The starting design is a nanobody that has no settled place on its target: the prediction cannot position it with any confidence. The target is an archaeal BtuD, the ATP-binding protein of a cobalamin importer.

Target sequence: MLDVKDLAFSYTDEETLKCIEMCIKPGEFVALMGPNGSGKTTLMRCINKIMKVKRGSVEIDGDDVLSMNMEDIAKIVTTVPADTPLDFALSVRDFVSLGRAPFINSLWWESKEDEEIVDKAMYDMGITKYADRRLHELSSGERARVLLAKGVVQTPKVMLVDEPSAHLDIKYKIQVMEILKDLSRRTGLTILLASHDINLLTRFCDRIMLLSKGRIIDYGLPKDVITKESIREVFDIEVELVESGGILYILPTGSTMSAGEDN

Starting nanobody: QLQLVETGGGLVKPGGSLRLSCVVSGFTISGSLLAWVRQAPGKELEWVSSILPYFGSTYYEDSVKGRFTISTDNAKNTLYLQMSSLKPEDTAVYYCARIEQSDFKLYFSHWGQGTQVTVSS

The predicted pose of the binder on its target:
Amino acid sequence: MLDVKDLAFSYTDEETLKCIEMCIKPGEFVALMGPNGSGKTTLMRCINKIMKVKRGSVEIDGDDVLSMNMEDIAKIVTTVPADTPLDFALSVRDFVSLGRAPFINSLWWESKEDEEIVDKAMYDMGITKYADRRLHELSSGERARVLLAKGVVQTPKVMLVDEPSAHLDIKYKIQVMEILKDLSRRTGLTILLASHDINLLTRFCDRIMLLSKGRIIDYGLPKDVITKESIREVFDIEVELVESGGILYILPTGSTMSAGEDN
Amino acid sequence: QLQLVETGGGLVKPGGSLRLSCVVSGFTISGSLLAWVRQAPGKELEWVSSILPYFGSTYYEDSVKGRFTISTDNAKNTLYLQMSSLKPEDTAVYYCARIEQSDFKLYFSHWGQGTQVTVSS
Repeated sequence: MLDVKDLAFSYTDEETLKCIEMCIKPGEFVALMGPNGSGKTTLMRCINKIMKVKRGSVEIDGDDVLSMNMEDIAKIVTTVPADTPLDFALSVRDFVSLGRAPFINSLWWESKEDEEIVDKAMYDMGITKYADRRLHELSSGERARVLLAKGVVQTPKVMLVDEPSAHLDIKYKIQVMEILKDLSRRTGLTILLASHDINLLTRFCDRIMLLSKGRIIDYGLPKDVITKESIREVFDIEVELVESGGILYILPTGSTMSAGEDN
Repeated sequence: QLQLVETGGGLVKPGGSLRLSCVVSGFTISGSLLAWVRQAPGKELEWVSSILPYFGSTYYEDSVKGRFTISTDNAKNTLYLQMSSLKPEDTAVYYCARIEQSDFKLYFSHWGQGTQVTVSS
């Protein structure tokens, strides 16, 4: 699955990620929860080798990702961003089709197979009717689904999803999370999703990984990881925890004064 | 070594036709997003046309639609721009370029040296 051991990274002399240890089982939908600046995006970029780590290892199904070239990594890991620049005149279908680029081979590869993969991903994401539109003609919620479709057509073993619900209306946030959960369940795709929308994560994700100041401080079921104390420590807020219908809800009640900061 | 080499430019009268060629080496065009970009004297680069040969999709800037046709010959690893009904405004250096993606961002990764097209009486 995804197995990260003793991973460290620095932009400068000060480590941004410190001794990261984590293992995600095949088919799990895991949340990487933490405030902005905790290292969520940096960790994802280290996993897909966009950032060169200071030390440590990253393995997927036993393959050492950090020893692979980027073309081969693109066949097993994809990172779906929150948004993308809209400065090229491509249709939605052609943009999604670019996810097949790692697999295009003139020897025995047939365009019909790639077309079927693209059509299925667009259908599953509910964007078939937008195929001929350009990305800038879509709502932010529709674009989020297009980005997911492009990631899906890469047929990865692991999908890294970076803040997919940022700046979306609540309806679209729910839809994105439902799509990701369904994708994980129906196809067995392993998903690591970075977000700070804490109530979405507790509702939709199988497990929560708390990241604070470059360290994983806890990992497990939402009910075991999310406590008044852990939320206070990681997010500097006071909360009440309420369980209803088997779902844990986090109700902010105020902020705290953290060590080293004035109130 | 990645190379794109343009040929086929020249002097032509208004209303005439030219066919530009871009011979590519070091990568296979059938799996690439390719473009023609032009630069008129004293002007900025202007995108002209793009092709995604694998899916057969073509795109054109509004001022060239119906007059220019982008195509490929995958066996020769060559990109073409068939230009007809040429106007003085089409006078420019024409570049062949490869578009690549990184982190869902598209950018021009490789350029040819260009070929001059002059449309004049």

Nothing here was measured in a lab; every structure and every outcome is a computed prediction. Residues are numbered sequentially along each chain, not by an antibody scheme. Each mutant is made from, and compared with, the best version so far, called the working design.

## Mutant 1: T28P and F108L

What happens with T28P in the binder's CDR1 and F108L in its CDR3?

Result: The pair comes out behind in the prediction, and the start remains the working design. Neither version is reliably placed, so contacts cannot explain the difference.

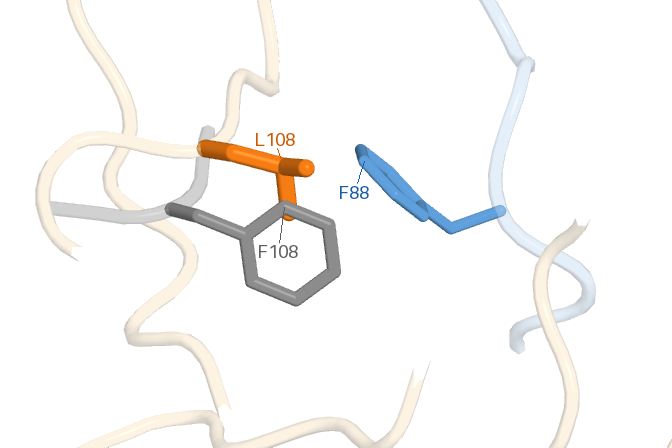
F108L near target F88, with the old side chain in gray, the new one in orange and the target in blue. Only one of the repeated predictions is pictured each time, with dashes for its possible hydrogen bonds; the text follows the consensus of the predictions, so the two can differ.

## Mutant 2: L106G

How does the binder fare when L106G removes a CDR3 side chain?

Result: It falls behind and is dropped. Glycine offers less hydrophobic surface and more flexibility, but with no dependable placement the cause stays open.

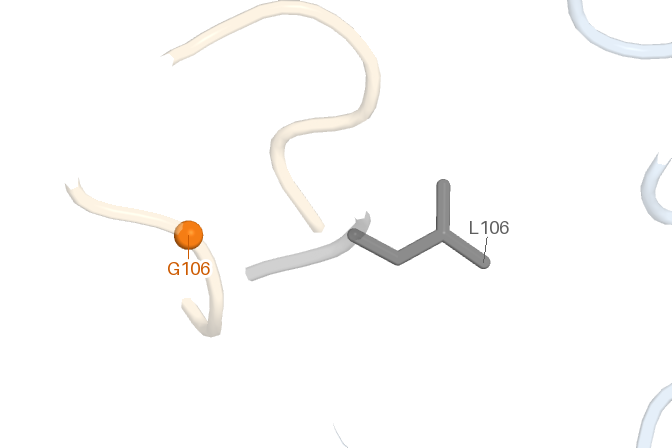
L106G, with the old binder laid onto the new pose and no target residue near enough to draw.

## Mutant 3: P53V and F55R

What do P53V and F55R do together in CDR2?

Result: They come out ahead, and both enter the working design. The nanobody now takes up a definite position. Its R55 forms salt bridges with target D94 and E110, while also lying against the like-charged target R93. Binder V53 only grazes target W109.

Pairing arginine with two acidic residues is a plausible source of the gain, though removing proline may also let the loop adjust.

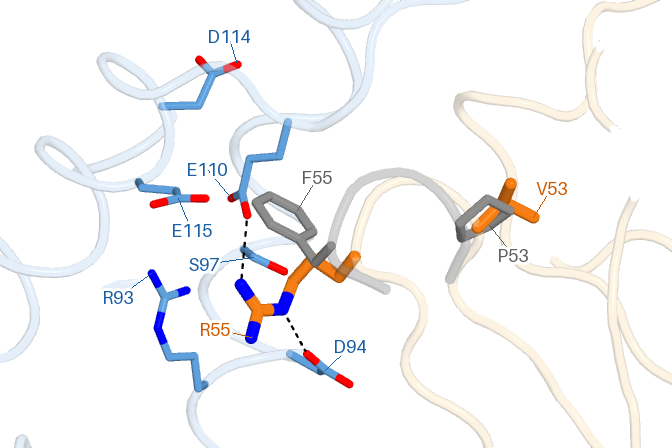
F55R and P53V with target R93, D94, S97, E110, D114 and E115.

## Mutant 4: R55F and L106I

What if R55F puts phenylalanine back in CDR2, alongside L106I in CDR3?

Result: The prediction puts this mutant far behind, and it is set aside. Beforehand, binder R55 has its salt bridges and binder L106 rests against target F88 and L98. Afterward, the nanobody cannot be placed reliably. Losing the charge may matter, but so may isoleucine's different branching.

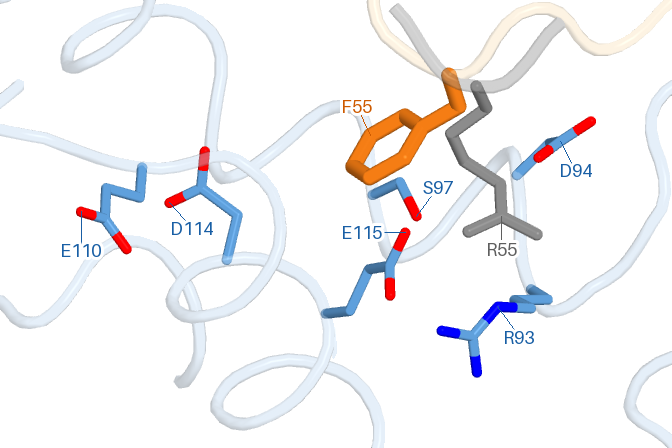
R55F with target R93, D94, S97, E110, D114 and E115.

## Mutant 5: F108Y

Does adding a hydroxyl in CDR3 through F108Y make a difference?

Result: Tyrosine comes out ahead and is carried forward. Either ring sits against target F88, and the hydroxyl gains no hydrogen bond to the target. Elsewhere, binder S30 picks up contact with target W108. That could reflect a small shift in seating, but the local contacts do not explain the gain.

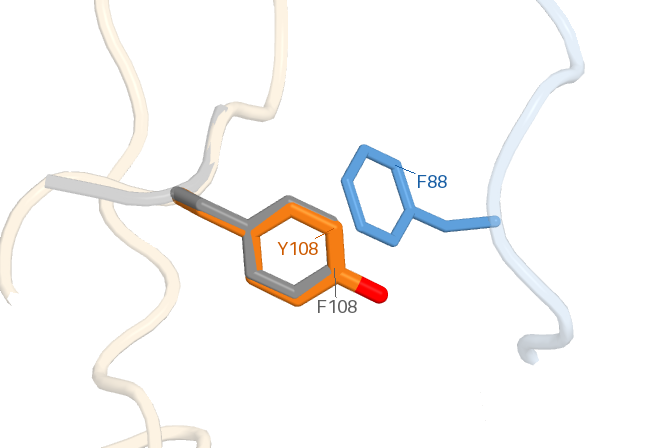
F108Y beside target F88.

## Mutant 6: L52Y and Y59F

How does CDR2 respond to L52Y combined with Y59F?

Result: This pair lands far behind, leaving the working design unchanged. Binder position 52 touches target D94 and L98 with either side chain. Binder F59 keeps much of the tyrosine's packing but loses its hydrogen bonds to target S91 and D94, along with contact to target R134.

The missing hydroxyl is a likely cost. The bulkier Y52 may also disturb the loop, since binder Y54 trades its hydrogen bond to the target S97 backbone for one to target D114.

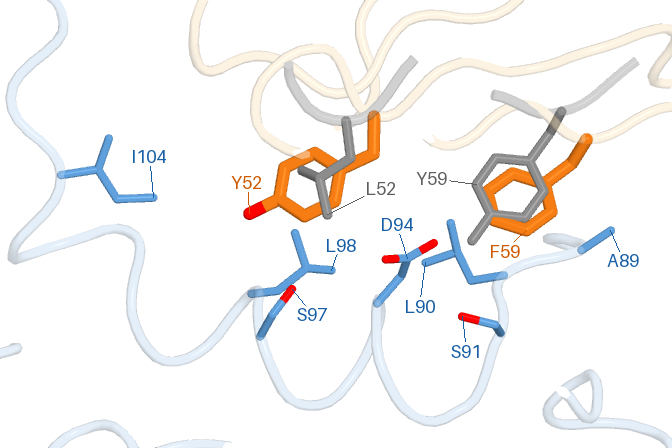
Y59F and L52Y with target A89, L90, S91, D94, S97, L98 and I104.

## Mutant 7: I99L

What comes of moving a side-chain branch with I99L in CDR3?

Result: Leucine comes out behind, so isoleucine stays. Binder I99 leans on target F88, whereas L99 has no lasting contact with the target. The two are the same size, which suggests that shape decides whether this position meets the ring.

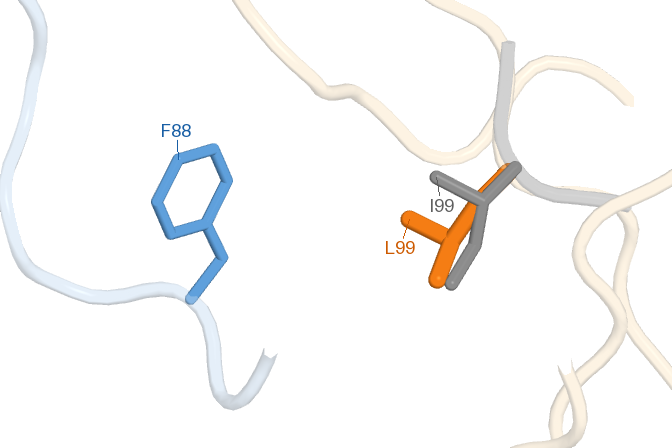
I99L beside target F88.

## Mutant 8: S57G

What is the effect of trimming CDR2 with S57G?

Result: The mutant trails in the prediction and is not kept. Binder S57 hydrogen-bonds to target D94, while glycine merely brushes it. Losing that hydroxyl probably contributes, although the binder also gives up contacts with target W108 and a backbone hydrogen bond to target E110.

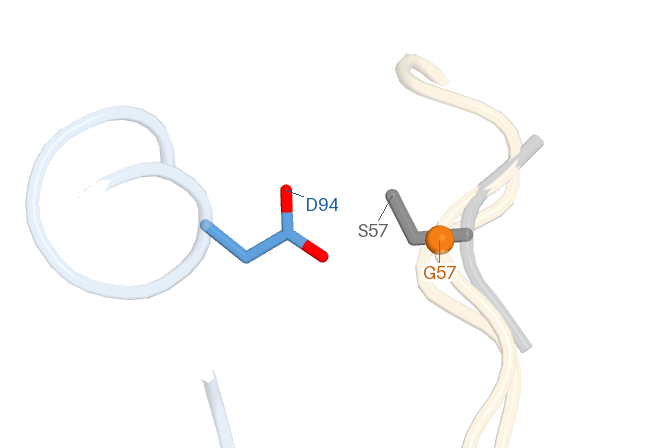
S57G beside target D94.

## Mutant 9: Y54D and Y107F

What follows from replacing two tyrosines, through Y54D in CDR2 and Y107F in CDR3?

Result: Together they come out behind, and both tyrosines stay. Binder Y54 lies against target I104, W109 and E110 and hydrogen-bonds to the target backbone at S97 and E110. The short, charged D54 holds none of these contacts. Binder position 107 only skims target F88 either way, making Y54D the likelier cause.

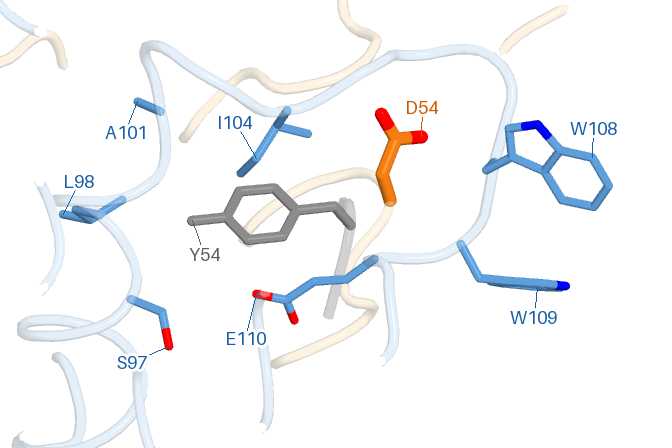
Y54D with target S97, L98, A101, I104, W108, W109 and E110.

## Mutant 10: L106W

How does a much larger CDR3 side chain, L106W, compare?

Result: Tryptophan ends up behind leucine, which is retained. It keeps the contacts with target F88 and L98 and also reaches target F95 and K150. However, binder Q101 loses its hydrogen bond to the target L98 backbone, and binder S30 and N74 leave target W108. The extra bulk may displace other parts of the interface.

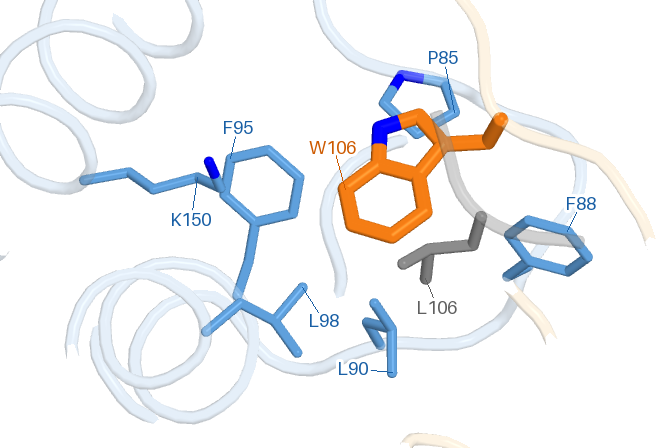
L106W with target P85, F88, L90, F95, L98 and K150.

## Mutant 11: Y54F and D103G

What about Y54F in CDR2 together with D103G in CDR3?

Result: The combination comes out far behind and is dropped. Binder F54 still nestles against target I104, W109 and E110 but lacks the hydrogen bond to the target S97 backbone. Binder position 103 goes from resting on target I50 to grazing target P81.

Binder I99, Q101 and F104 also lose interactions, hinting that glycine unsettles CDR3. Either substitution, or both, could account for the drop.

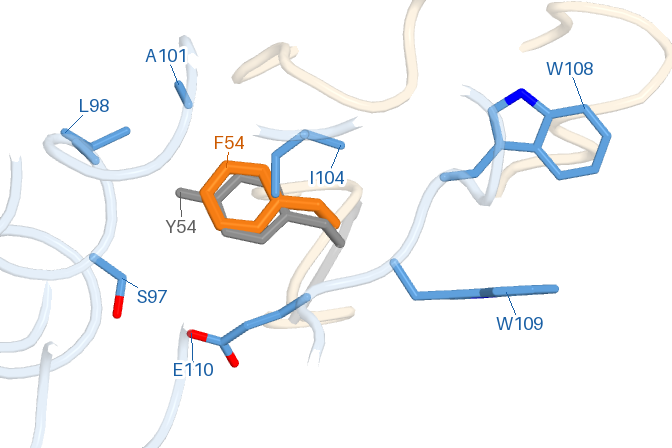
Y54F with target S97, L98, A101, I104, W108, W109 and E110.

## Mutant 12: K105T

What happens when K105T shortens a CDR3 side chain and removes its charge?

Result: Threonine comes out ahead in the prediction and joins the working design. Binder K105 rests on target P85, while T105 only lightly meets target T84 and P85. These contacts offer no clear reason for the gain, though a branched residue might favor a useful loop shape.

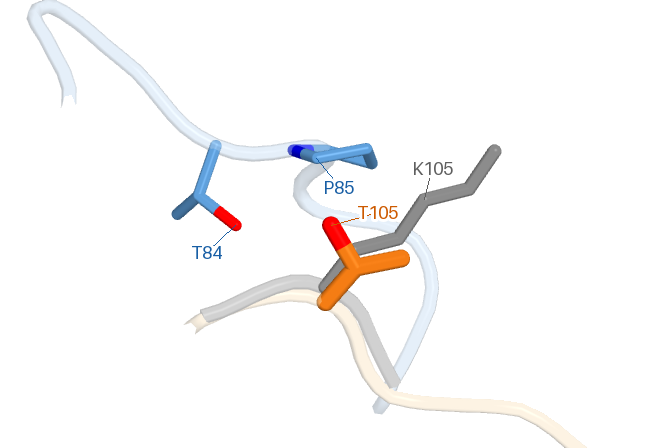
K105T beside target T84 and P85.

## Mutant 13: R55I and Y108M

How do two nonpolar replacements fare, R55I in CDR2 and Y108M in CDR3?

Result: They fall far behind, and neither is adopted. Binder I55 cannot form arginine's salt bridges and only brushes target D94 and S97. Binder M108 hardly reaches target F88, where tyrosine sits snugly. Both losses are plausible costs, and this mutant cannot separate them.

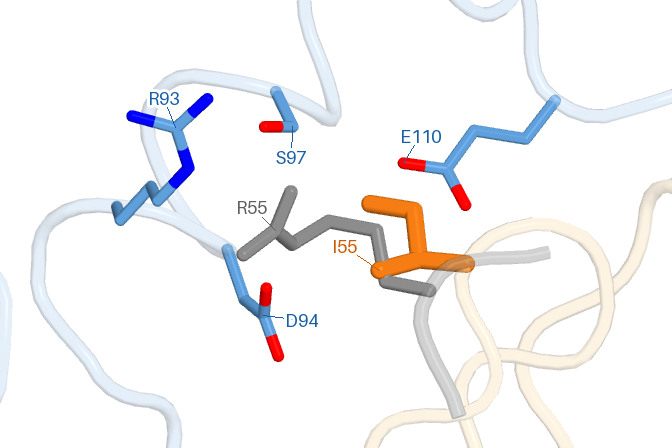
R55I with target R93, D94, S97 and E110.

## Mutant 14: S57K

What does a positive charge in CDR2, added by S57K, do?

Result: Lysine comes out far behind, so serine stays. Binder K57 turns the hydrogen bond with target D94 into a salt bridge. But despite some new contacts elsewhere, binder Y54 and Y59 lose their hydrogen bonds to the target backbone at S97 and S91. Taken with S57G, this suggests that the site suits a small polar residue that reaches target D94 without disturbing its neighbors.

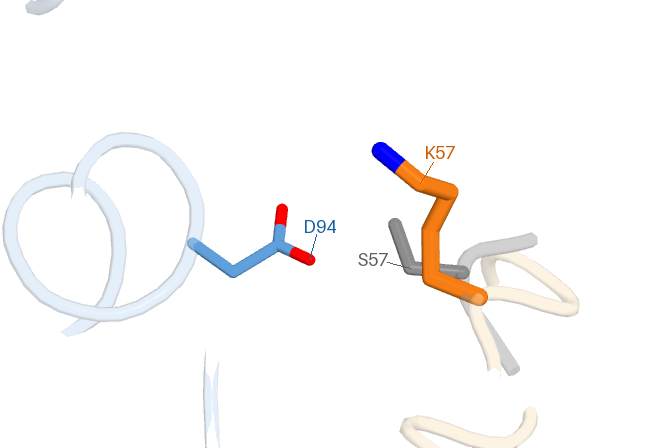
S57K beside target D94.

## What this target wants

The best design in the series carries P53V, F55R, K105T and F108Y. It comes out far ahead of the start, with moderate confidence in its predicted interface.

Final nanobody: QLQLVETGGGLVKPGGSLRLSCVVSGFTISGSLLAWVRQAPGKELEWVSSILVYRGSTYYEDSVKGRFTISTDNAKNTLYLQMSSLKPEDTAVYYCARIEQSDFTLYYSHWGQGTQVTVSS

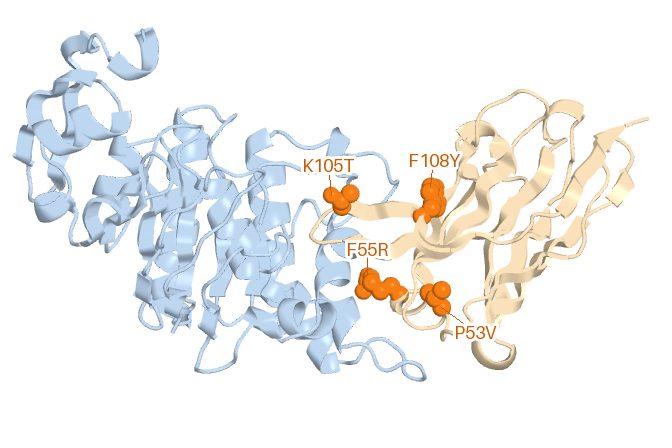
The whole final complex, with the target in pale blue, the binder in pale orange and the side chains that differ from the start as orange spheres.

Around target D94, the predictions favor closely fitted polar chemistry from the binder's CDR2. That means arginine at 55 to bridge target D94 and E110, a small hydroxyl at 57, and tyrosines at 54 and 59 that both pack and hydrogen-bond. Support for positions 54, 55 and 59 comes from paired substitutions, so it is less direct.

Around target F88, they favor hydrophobic shapes from the binder's CDR3: isoleucine at 99, leucine at 106 and tyrosine at 108, with threonine preferred to lysine at 105. Binder Q101 and F104 extend the modelled interface to target K150, though neither is varied here.

The predictions argue against stripping the CDR2 hydroxyls, making binder position 55 nonpolar, or putting either glycine or a much larger residue at binder positions 57 and 106. On this surface, they favor preserving the surrounding hydrogen bonds over adding one more local contact.